Minibinder design against a Prevotellaceae DUF4468 domain-containing protein

Target sequence: MKKYLLLLLAFAFLTSTNSIAQKFECMDFISKQAKWNAIKKSSNKKWAKEAIKQFPLNLDGDIYYKYTVFNNCNMTIKEMTKRSDGFLKSILNLEKGAEIKIDTINNICYGEGKWANVGQVIGLYNATIIHAELKIRIKIYKDSLTFETKVPHYILGAFDLFKNGAESNLISPKDVFPSNLNGNHKESYSQAFINCNAYSYNIMSSFLSYLNKHNDDKNIDTW

Starting binder: MKRFLFSASDKNITLSVVAFVEKGKAMVYFELGKKFTSAVVPLKEESFNGEKVEVEIDFDGKKYKFEIDRKEGIVTINGKYKLKAKVQEYE

Backbone model:
Amino acid sequence: MKKYLLLLLAFAFLTSTNSIAQKFECMDFISKQAKWNAIKKSSNKKWAKEAIKQFPLNLDGDIYYKYTVFNNCNMTIKEMTKRSDGFLKSILNLEKGAEIKIDTINNICYGEGKWANVGQVIGLYNATIIHAELKIRIKIYKDSLTFETKVPHYILGAFDLFKNGAESNLISPKDVFPSNLNGNHKESYSQAFINCNAYSYNIMSSFLSYLNKHNDDKNIDTW
Amino acid sequence: MKRFLFSASDKNITLSVVAFVEKGKAMVYFELGKKFTSAVVPLKEESFNGEKVEVEIDFDGKKYKFEIDRKEGIVTINGKYKLKAKVQEYE
């Protein structure tokens, strides 16, 4: 009886290790479901603290992510490049001003796009609308690839009926919420920060899933 | 006070129009390629019911006319170029 239990445990161990070895893995990415609690307008300082805990900024205060994805499935550089290009085409709707470029010499895929309306506050006599630029870079190596996303600028459109005035500005995210709580439009900037970080996590999660979806067809003998 | 936000975008265009129909004014953000502008413009009297909104701006030395059909969810730019529009209503 004890001998059979040890054999069962050894068999379970062997089967679990085999299933792990044949996919793309990113050890430092944990898919986060954004826990966006209701935000009170009057508490921007508390909201900034909670936002930083949930989405820590990089050293220069940019909305920037870089992940290394390990190739545990013997996919060639050529196939990884093709799959990465296909991913960018699938998520960067070309009808929304996206640009996709491939450097086949250095095995780099570039994507540029836009997230519209990442922040908006529509008041009785004024409005603020924020859009975000998006850049994606995927560099492919023999046994891995890197996945980078950056929001280099917000585009602010702000309007005031009393002043009969409008402004539109290119804004660096590091100069506003949560890194700088001085100035105007704090509610819309907090929305933009939260949405852009959540979208960045969602894109990375989607990328990892996209890389892995075809491996099952080739590496698993299923019906 | 009733306001409508119309949002439309494609490859080279981003448009946001906030129609303050009871004030006869609209706030317009327009992006074409790498250039963008924001303006406060009058609404034509025909637009005051919010069903069909017409605004005009000056951008990059040219006039751009935006005709928005709230029911159909369509923006027509300079009488020719059509985009789907998302509509949001605010009280």
């Amino acid at each position: 009886m004890k001998k059979y239990l040890l054999l069962l445990l050894a068999f379970a161990f062997l089967t679990s290790t085999n299933s792990i070895a044949q996919k793309f893995e990113c050890m430092d990415f944990i898919s986060k479901q954004a826990k966006w609690n209701a935000i009170k307008k009057s508490s921007n300082k508390k909201w900034a603290k909670e936002a930083i805990k949930q989405f820590p900024l990089n050293l220069d205060g940019d909305i920037y992510y870089k992940y290394t994805v390990f190739n545990n499935c013997n996919m060639t550089i050529k196939e990884m490049t093709k799959r990465s290009d296909g991913f960018l085409k699938s998520i960067l709707n070309l009808e929304k001003g996206a640009e996709i470029k491939i450097d086949t010499i250095n095995n780099i895929c570039y994507g540029e796009g836009k997230w519209a309306n990442v922040g908006q506050v529509i008041g009785l006599y004024n409005a603020t609308i924020i859009h975000a630029e998006l850049k994606i870079r995927i560099k492919i190596y023999k046994d891995s690839l890197t996945f980078e996303t950056k929001v280099p600028h917000y585009i602010l459109g702000a309007f005031d009926l009393f002043k009969n005035g409008a402004e539109s500005n290119l804004i660096s995210p590091k100069d506003v919420f949560p890194s700088n709580l001085n100035g105007n439009h704090k509610e819309s900037y907090s929305q933009a920060f939260i949405n852009c970080n959540a979208y960045s996590y969602n894109i990375m999660s989607s990328f990892l899933s996209y890389l892995n979806k075809h491996n099952d067809d080739k590496n698993i003998d299923t019906w | 006070m009733k306001r409508f936000l119309f949002s439309a975008s494609d490859k080279n265009i981003t448009l946001s129009v906030v129609a303050f129909v009871e004030k006869g004014k609209a706030m317009v953000y327009f992006e074409l390629g790498k250039k963008f502008t924001s303006a406060v413009v009058p609404l034509k009297e025909e637009s005051f019911n919010g069903e069909k909104v017409e605004v005009e701006i000056d951008f990059d030395g040219k006039k751009y006319k935006f005709e928005i059909d709230r029911k159909e969810g369509i923006v027509t730019i300079n009488g020719k170029y059509k985009l789907k529009a998302k509509v949001q209503e605010y009280e």

None of these binders has been made or tested; every structure and every effect on binding is a prediction.

Trial 1. The variant carries K25E on the binder; predicted affinity decreases relative to the incumbent, here the starting design. Lys25, on the binder's third strand, rests against target Leu161, and Glu25 does the same. Elsewhere, binder Phe20 loses touch with target Leu124. A negative charge may be unwelcome so close to target Asp160, though the contacts show no direct repulsion. Lys25 stays.

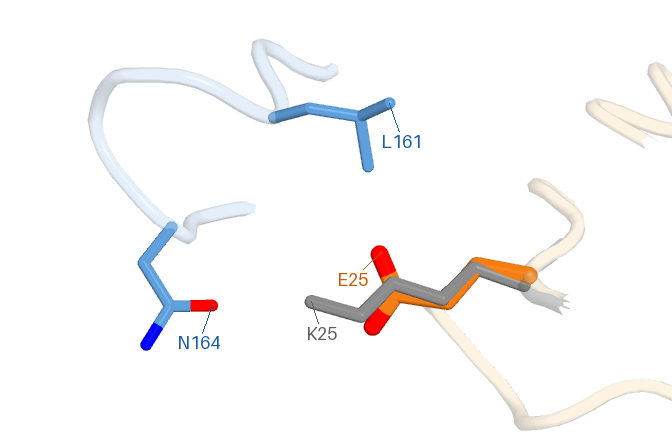
K25E beside target Leu161 and Asn164, with the old side chain in gray, the new one in orange and target residues in blue. Here and below, any dashes link polar atoms that lie close in one sampled model; the text follows the consensus of the predictions, so the two can differ.

Trial 2. After D10N and M27I, the modeled interface is plausibly less stable. Asn10, on the first strand, turns a marginal contact into a backbone hydrogen bond with target Lys96. On the third strand, the flexible Met27 lies across target Asn126, Ala127, Phe159, Asp160 and Leu161, whereas the shorter, branched Ile27 reaches only Ala127 and Phe159. A poorer fit there could explain the result, but the changes are not separated. Both are dropped.

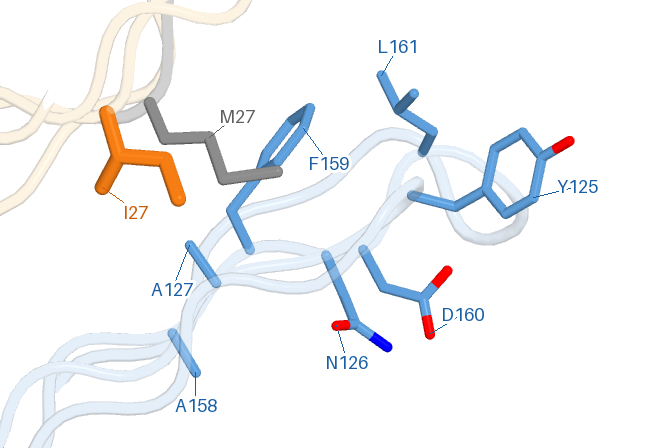
M27I with target Asn126, Ala127, Phe159, Asp160 and Leu161.

Trial 3. In the prediction, F20Y appears to boost binding. Phe20, on the second strand, packs against the target loop residues Leu124, Tyr125 and Leu161. Tyr20 gives up Tyr125 but keeps both leucines and adds hydrogen bonds to the backbone of target Gly123 and Asn126. Binder Lys25 also gains a hydrogen bond to target Asn164. The likely advantage is that the ring still covers the nonpolar side chains while its hydroxyl satisfies backbone groups in the loop. This variant becomes the incumbent.

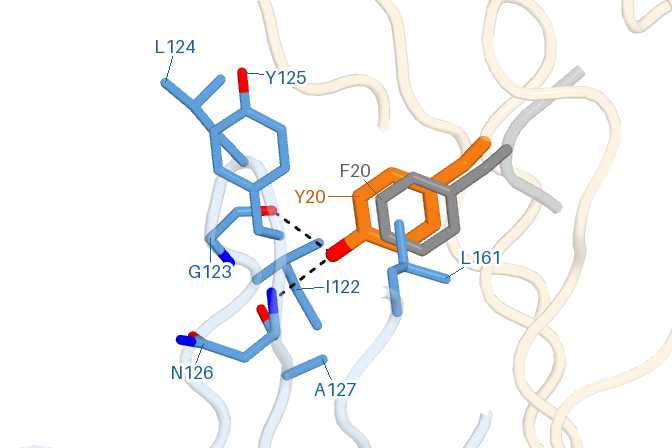
F20Y with the target stretch from Ile122 to Ala127, and Leu161.

Trial 4. D10Q with T14I — predicted call: better. Asp10 only grazes target Glu95, Lys96 and Gly97, and Gln10 has no lasting contact at all. On the second strand, Ile14 keeps the packing that Thr14 has against target His131 and extends it to Ala116. Isoleucine preserves the branching that suits a strand and offers more nonpolar surface, so it is a plausible source of the gain, although removing an acid near Glu95 could also help. Both changes join the incumbent.

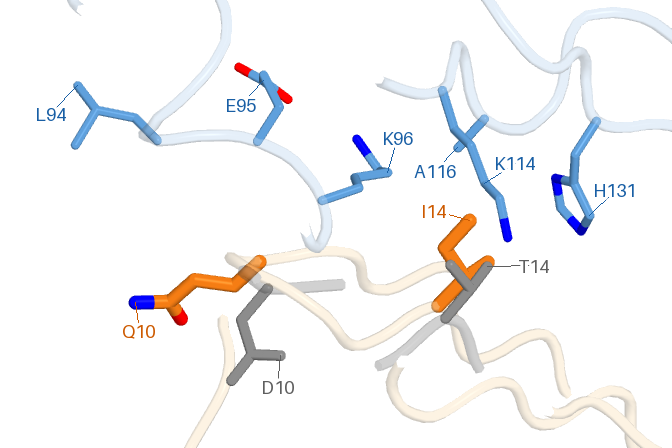
T14I and D10Q with target Glu95, Lys96, Lys114, Ala116 and His131.

Trial 5. The modeled complex suggests that I14N with M27W loosens binding to the target. Asn14 exchanges the packing on target Ala116 and His131 for a hydrogen bond to His131. Trp27 leaves target Asn126 and Leu161 and lies over Ile129, Gly157, Ala158 and Phe159. The loss could come from the missing nonpolar cover at position 14, from fitting a large rigid ring at position 27, or from both. The incumbent stands.

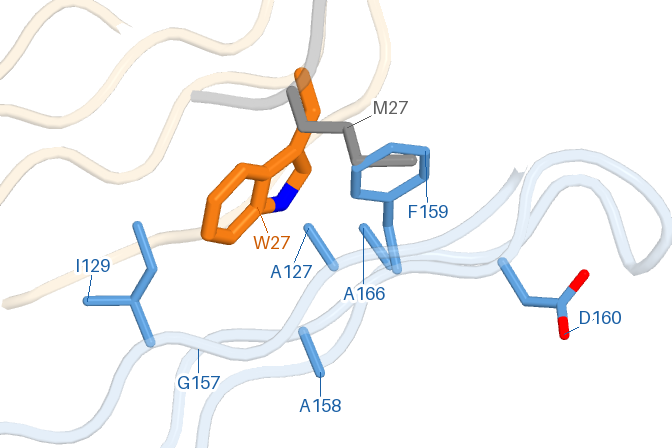
M27W with target Ile129, Gly157, Ala158 and Phe159.

Trial 6. In the variant with Y20S and G33V, predicted recognition of the target is poorer than in the incumbent. Ser20 has a hydroxyl but apparently lacks the reach to use it: the hydrogen bonds to target Gly123 and Asn126 disappear, as does the packing on Leu124, and Leu161 is only brushed. Val33 has no stable target contact and replaces a loop glycine, near target Lys114, whose flexibility may matter. The contacts point mainly to the lost tyrosine, without isolating it. Neither change is kept.

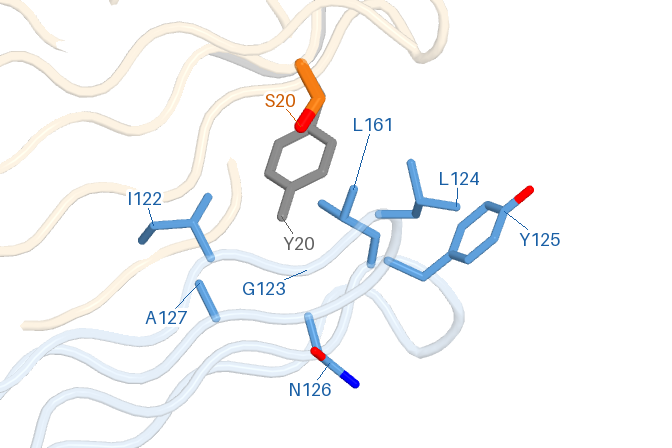
Y20S with target Gly123, Leu124, Asn126 and Leu161.

Trial 7. The variant carries N12D; predicted affinity roughly matches the incumbent's. Asn12 sits in a binder loop at the fringe of the interface, skimming target Lys96 and Gly97, and Asp12 skims only Gly97. The new charge forms no salt bridge with Lys96, so it seems to have little to contribute. Asn12 stays.

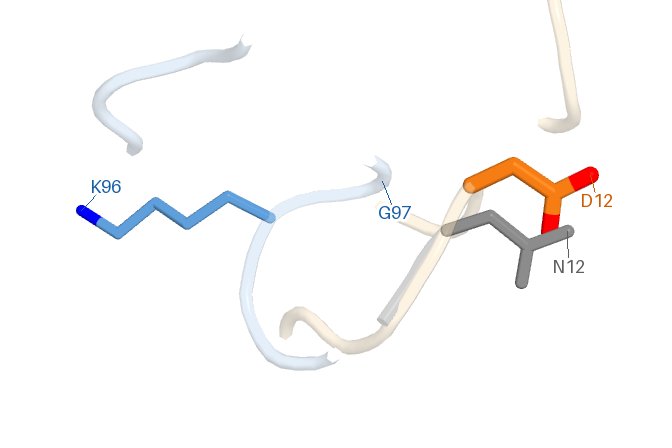
N12D beside target Lys96 and Gly97.

Trial 8. After K25V and Q88E, the modeled interface is plausibly as stable as before. Val25 loses the hydrogen bond from Lys25 to target Asn164 and has only slight contact with Leu161. Glu88, on the ninth strand, keeps the hydrogen bond that Gln88 makes to target Gln120. Unless the changes offset each other, lysine is not essential at position 25, which suggests that the trouble in trial 1 comes from introducing glutamate. The incumbent is unchanged.

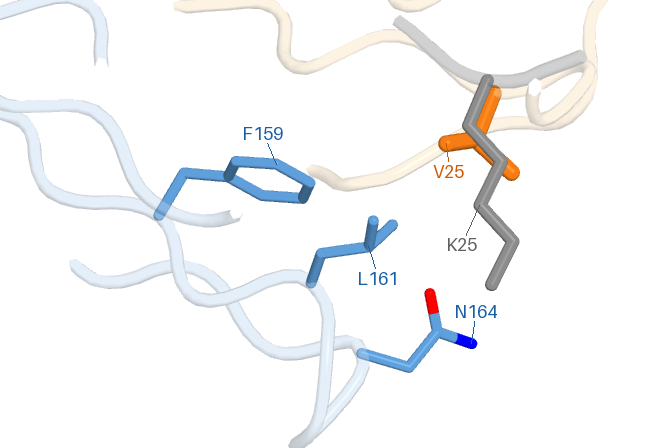
K25V with target Phe159, Leu161 and Asn164.

Trial 9. By the calculation, A39M appears to be neutral for binding. Ala39, on the fourth strand, lies at the margin of target Phe159 and Ala166, and the longer Met39 gets no more purchase on them. Side chains alternate sides along a strand, and since binder residues 38 and 40 face the target, this one probably points away. Ala39 is retained.

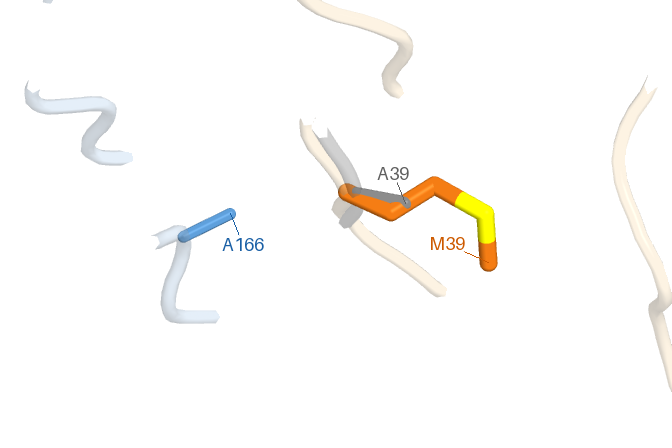
A39M near target Ala166.

Trial 10. K11E with M27Y — predicted call: worse. Loop residue 11 only glances off target Glu95 and Lys96, whether it is lysine or glutamate. Tyr27 keeps target Phe159 but trades Asn126 and Leu161 for Gly157 and Ala166, and binder Ser38, on the next strand, loses its packing on Phe159. As with tryptophan, a ring at position 27 may crowd this patch, though the charge reversal near Glu95 could share the blame. Both changes are discarded.

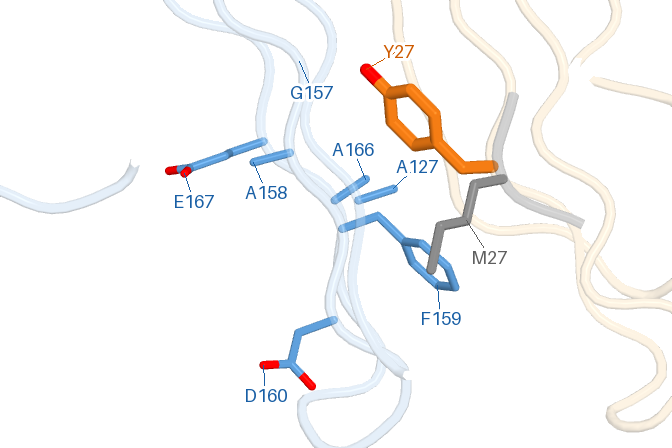
M27Y with target Gly157, Phe159 and Ala166.

Trial 11. The modeled complex suggests that S9N with M27L weakens binding relative to the incumbent. Ser9, on the first strand, is only just in reach of target Ala116, while Asn9 packs on Lys96 and makes a backbone hydrogen bond with it. Leu27 holds target Phe159 and Leu161 but loses Asn126. Elsewhere, binder Leu5 comes away from target Ile122, and binder Ile14 from Ala116. The new bonding at the edge may come at the expense of this packing, or branched leucine may fit less easily than methionine. The incumbent stands.

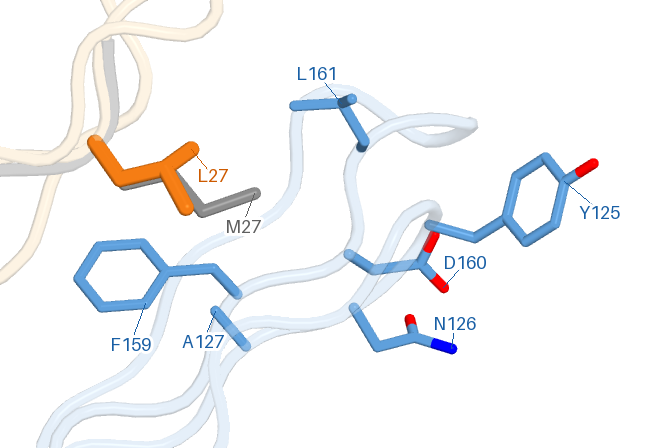
M27L with target Asn126, Phe159 and Leu161.

Trial 12. In the Q10N variant, predicted recognition of the target is about equal to the incumbent's. Neither amide holds a contact with the target, and the other contacts are unchanged. Asparagine thus seems harmless here, which casts more suspicion on M27I in trial 2, although the background differs. Gln10 stays.

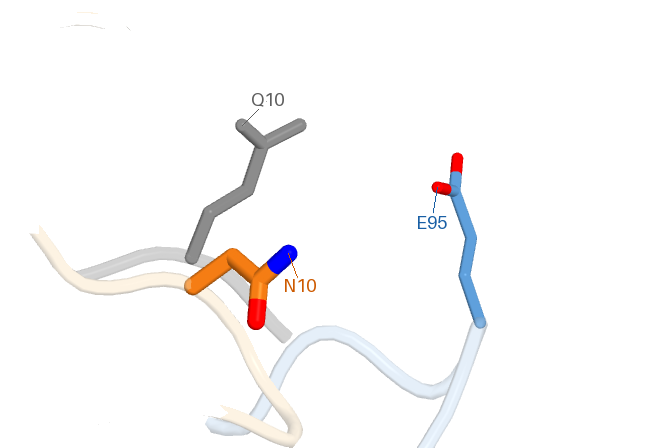
Q10N near target Glu95.

Trial 13. The variant carries L5I and V28L; predicted affinity falls far below the incumbent's. Leu5, on the first strand, packs against target Ile122, whereas Ile5 only brushes Gln120, Ile122 and Ile129. Position 28 remains peripheral to target Phe159, and the salt bridge from binder Lys34 to target Glu99 is lost. Moving the branch point of residue 5 may spoil its fit, and a larger residue 28 may disturb the binder's own packing, but the contacts do not fully explain so large a drop. Both changes are rejected.

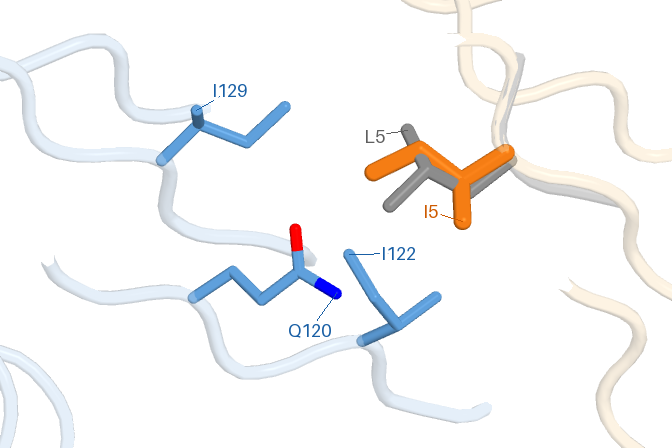
L5I with target Gln120, Ile122 and Ile129.

Trial 14. After S7Y and K11W, the modeled interface is plausibly less stable. Both positions go from faint to definite contact: Tyr7, on the first strand, packs on target Asn117, and Trp11 packs on Glu95, with its backbone hydrogen-bonded to that of Lys96. Meanwhile binder Leu5 loses target Ile122, and binder Lys23 loses Leu161. Aromatic rings on this polar edge seem a poor exchange for packing on the nonpolar residues. Neither change is carried forward.

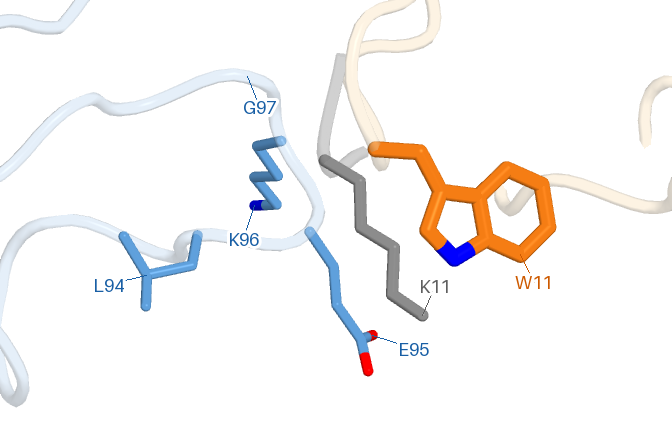
K11W with target Leu94, Glu95, Lys96 and Gly97.

Trial 15. In the prediction, I14Y appears to compromise binding severely. Locally, Tyr14 keeps target Ala116 and His131 and adds a hydrogen bond to Asn117. Farther off, however, binder Leu5 loses target Ile122, Ser16 loses Ile129 and Tyr20 loses Leu124. The ring is probably too large for the site and shifts the binder on the target, at a cost that the contacts it gains do not repay. Ile14 stays.

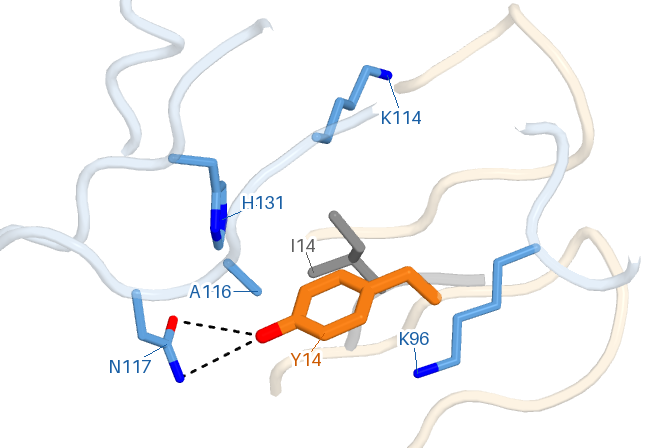
I14Y with target Ala116, Asn117 and His131.

Trial 16. M27A with S38A — predicted call: better. Ala27 gives up the methionine's contacts with target Asn126 and Leu161 and keeps only Phe159. Ala38, on the neighboring strand, packs on Phe159 as Ser38 does, without the hydroxyl. Binder Lys25 now hydrogen-bonds to the backbone of target Leu161 and packs on Asn164, while binder Lys23 moves from Leu161 to Tyr125. Small nonpolar side chains may let the binder's sheet settle more closely over Phe159, which would fit the losses seen with branched or aromatic residues at position 27. Neither change is tested alone, and both enter the incumbent.

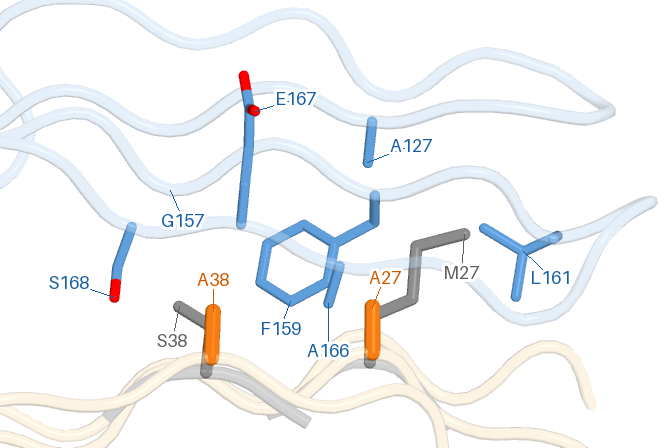
S38A and M27A with target Ala127, Gly157, Phe159, Leu161 and Ala166.

Trial 17. The modeled complex suggests that M1E with A39S leaves binding essentially unchanged. Met1, at the binder's N-terminus, packs on target Leu124, while Glu1 hardly reaches it, and binder Lys23 picks up a hydrogen bond to the Leu124 backbone. Ser39 stays as remote from target Phe159 and Ala166 as alanine and methionine do. Both positions appear tolerant, and the incumbent is kept.

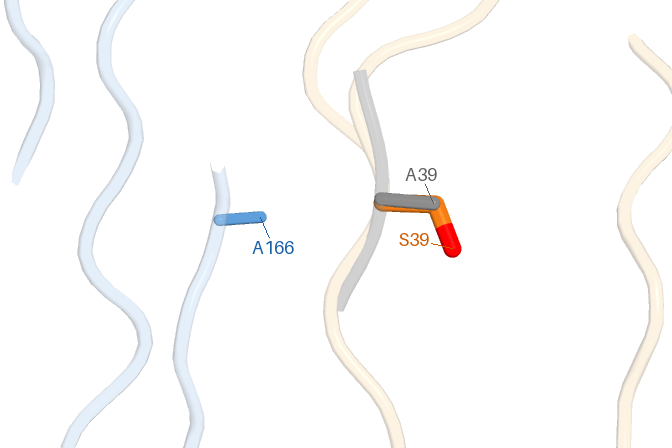
A39S near target Ala166.

Trial 18. In the variant with Y20G and V28A, predicted recognition of the target is poorer than in the incumbent. Gly20 forfeits all of the tyrosine's hydrogen bonding and packing, and Ala28, like Val28, is barely in contact with target Phe159. Binder Lys23, Lys25 and Val40 also lose packing on target Tyr125, Leu161 and Phe159, respectively. Together with the serine variant, this suggests that the ring at position 20 anchors this end of the interface, although V28A may contribute. Both changes are dropped.

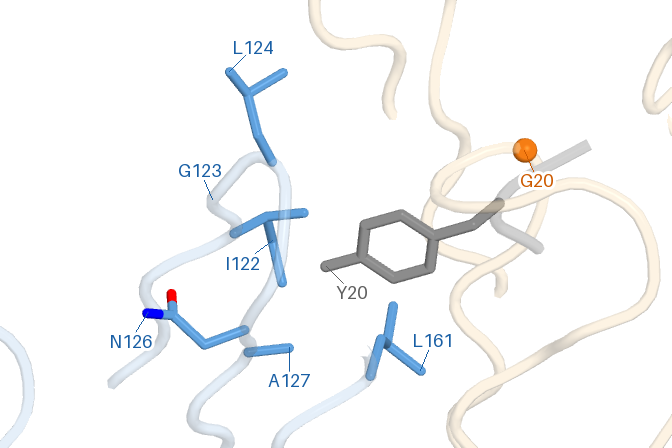
Y20G with target Gly123, Leu124, Asn126 and Leu161.

The best design is the incumbent from trial 16, carrying D10Q, T14I, F20Y, M27A and S38A. It is predicted to bind far better than the starting design, and its interface is modeled with confidence.

Final binder: MKRFLFSASQKNIILSVVAYVEKGKAAVYFELGKKFTAAVVPLKEESFNGEKVEVEIDFDGKKYKFEIDRKEGIVTINGKYKLKAKVQEYE

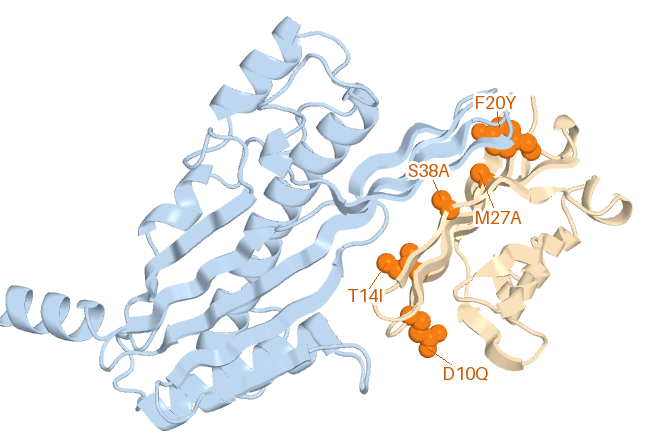
The final complex, with the target in pale blue, the binder in pale orange and the side chains that differ from the start as orange spheres.

For this target, the predictions favor a binder sheet that covers the nonpolar patch of Ile122, Leu124, Phe159 and Leu161 with side chains of the right size. Tyrosine at binder position 20 has the clearest support, packing on the leucines while bonding to the backbone of target Gly123 and Asn126. Alanines at binder positions 27 and 38 are favored as a pair over target Phe159, with Val40 alongside. Position 14 does best with a medium-sized nonpolar residue, isoleucine, against target His131, and binder Leu5 is worth keeping on target Ile122.

Other modeled contacts are present but largely untested. Binder Val18 and Tyr90 pack on target Ile122, and binder Tyr29 and Phe36 on Ile155. Binder Arg3 bonds to the target's Ile122 backbone, and Gln88 and Tyr90 to its Gln120. Binder Glu31 and Lys34 form salt bridges with target Lys114 and Glu99.

The predictions disfavor tyrosine at binder position 14 and glutamate at 25. From paired changes, and so less certainly, they also disfavor small residues at 20, branched or aromatic residues at 27, asparagine at 14, aromatics at 7 and 11, and especially L5I with V28L. Positions 1, 12 and 39 tolerate the changes tried, and position 10 accepts either amide. Added hydrogen bonds at the edge of the interface bring no predicted benefit when the central packing suffers.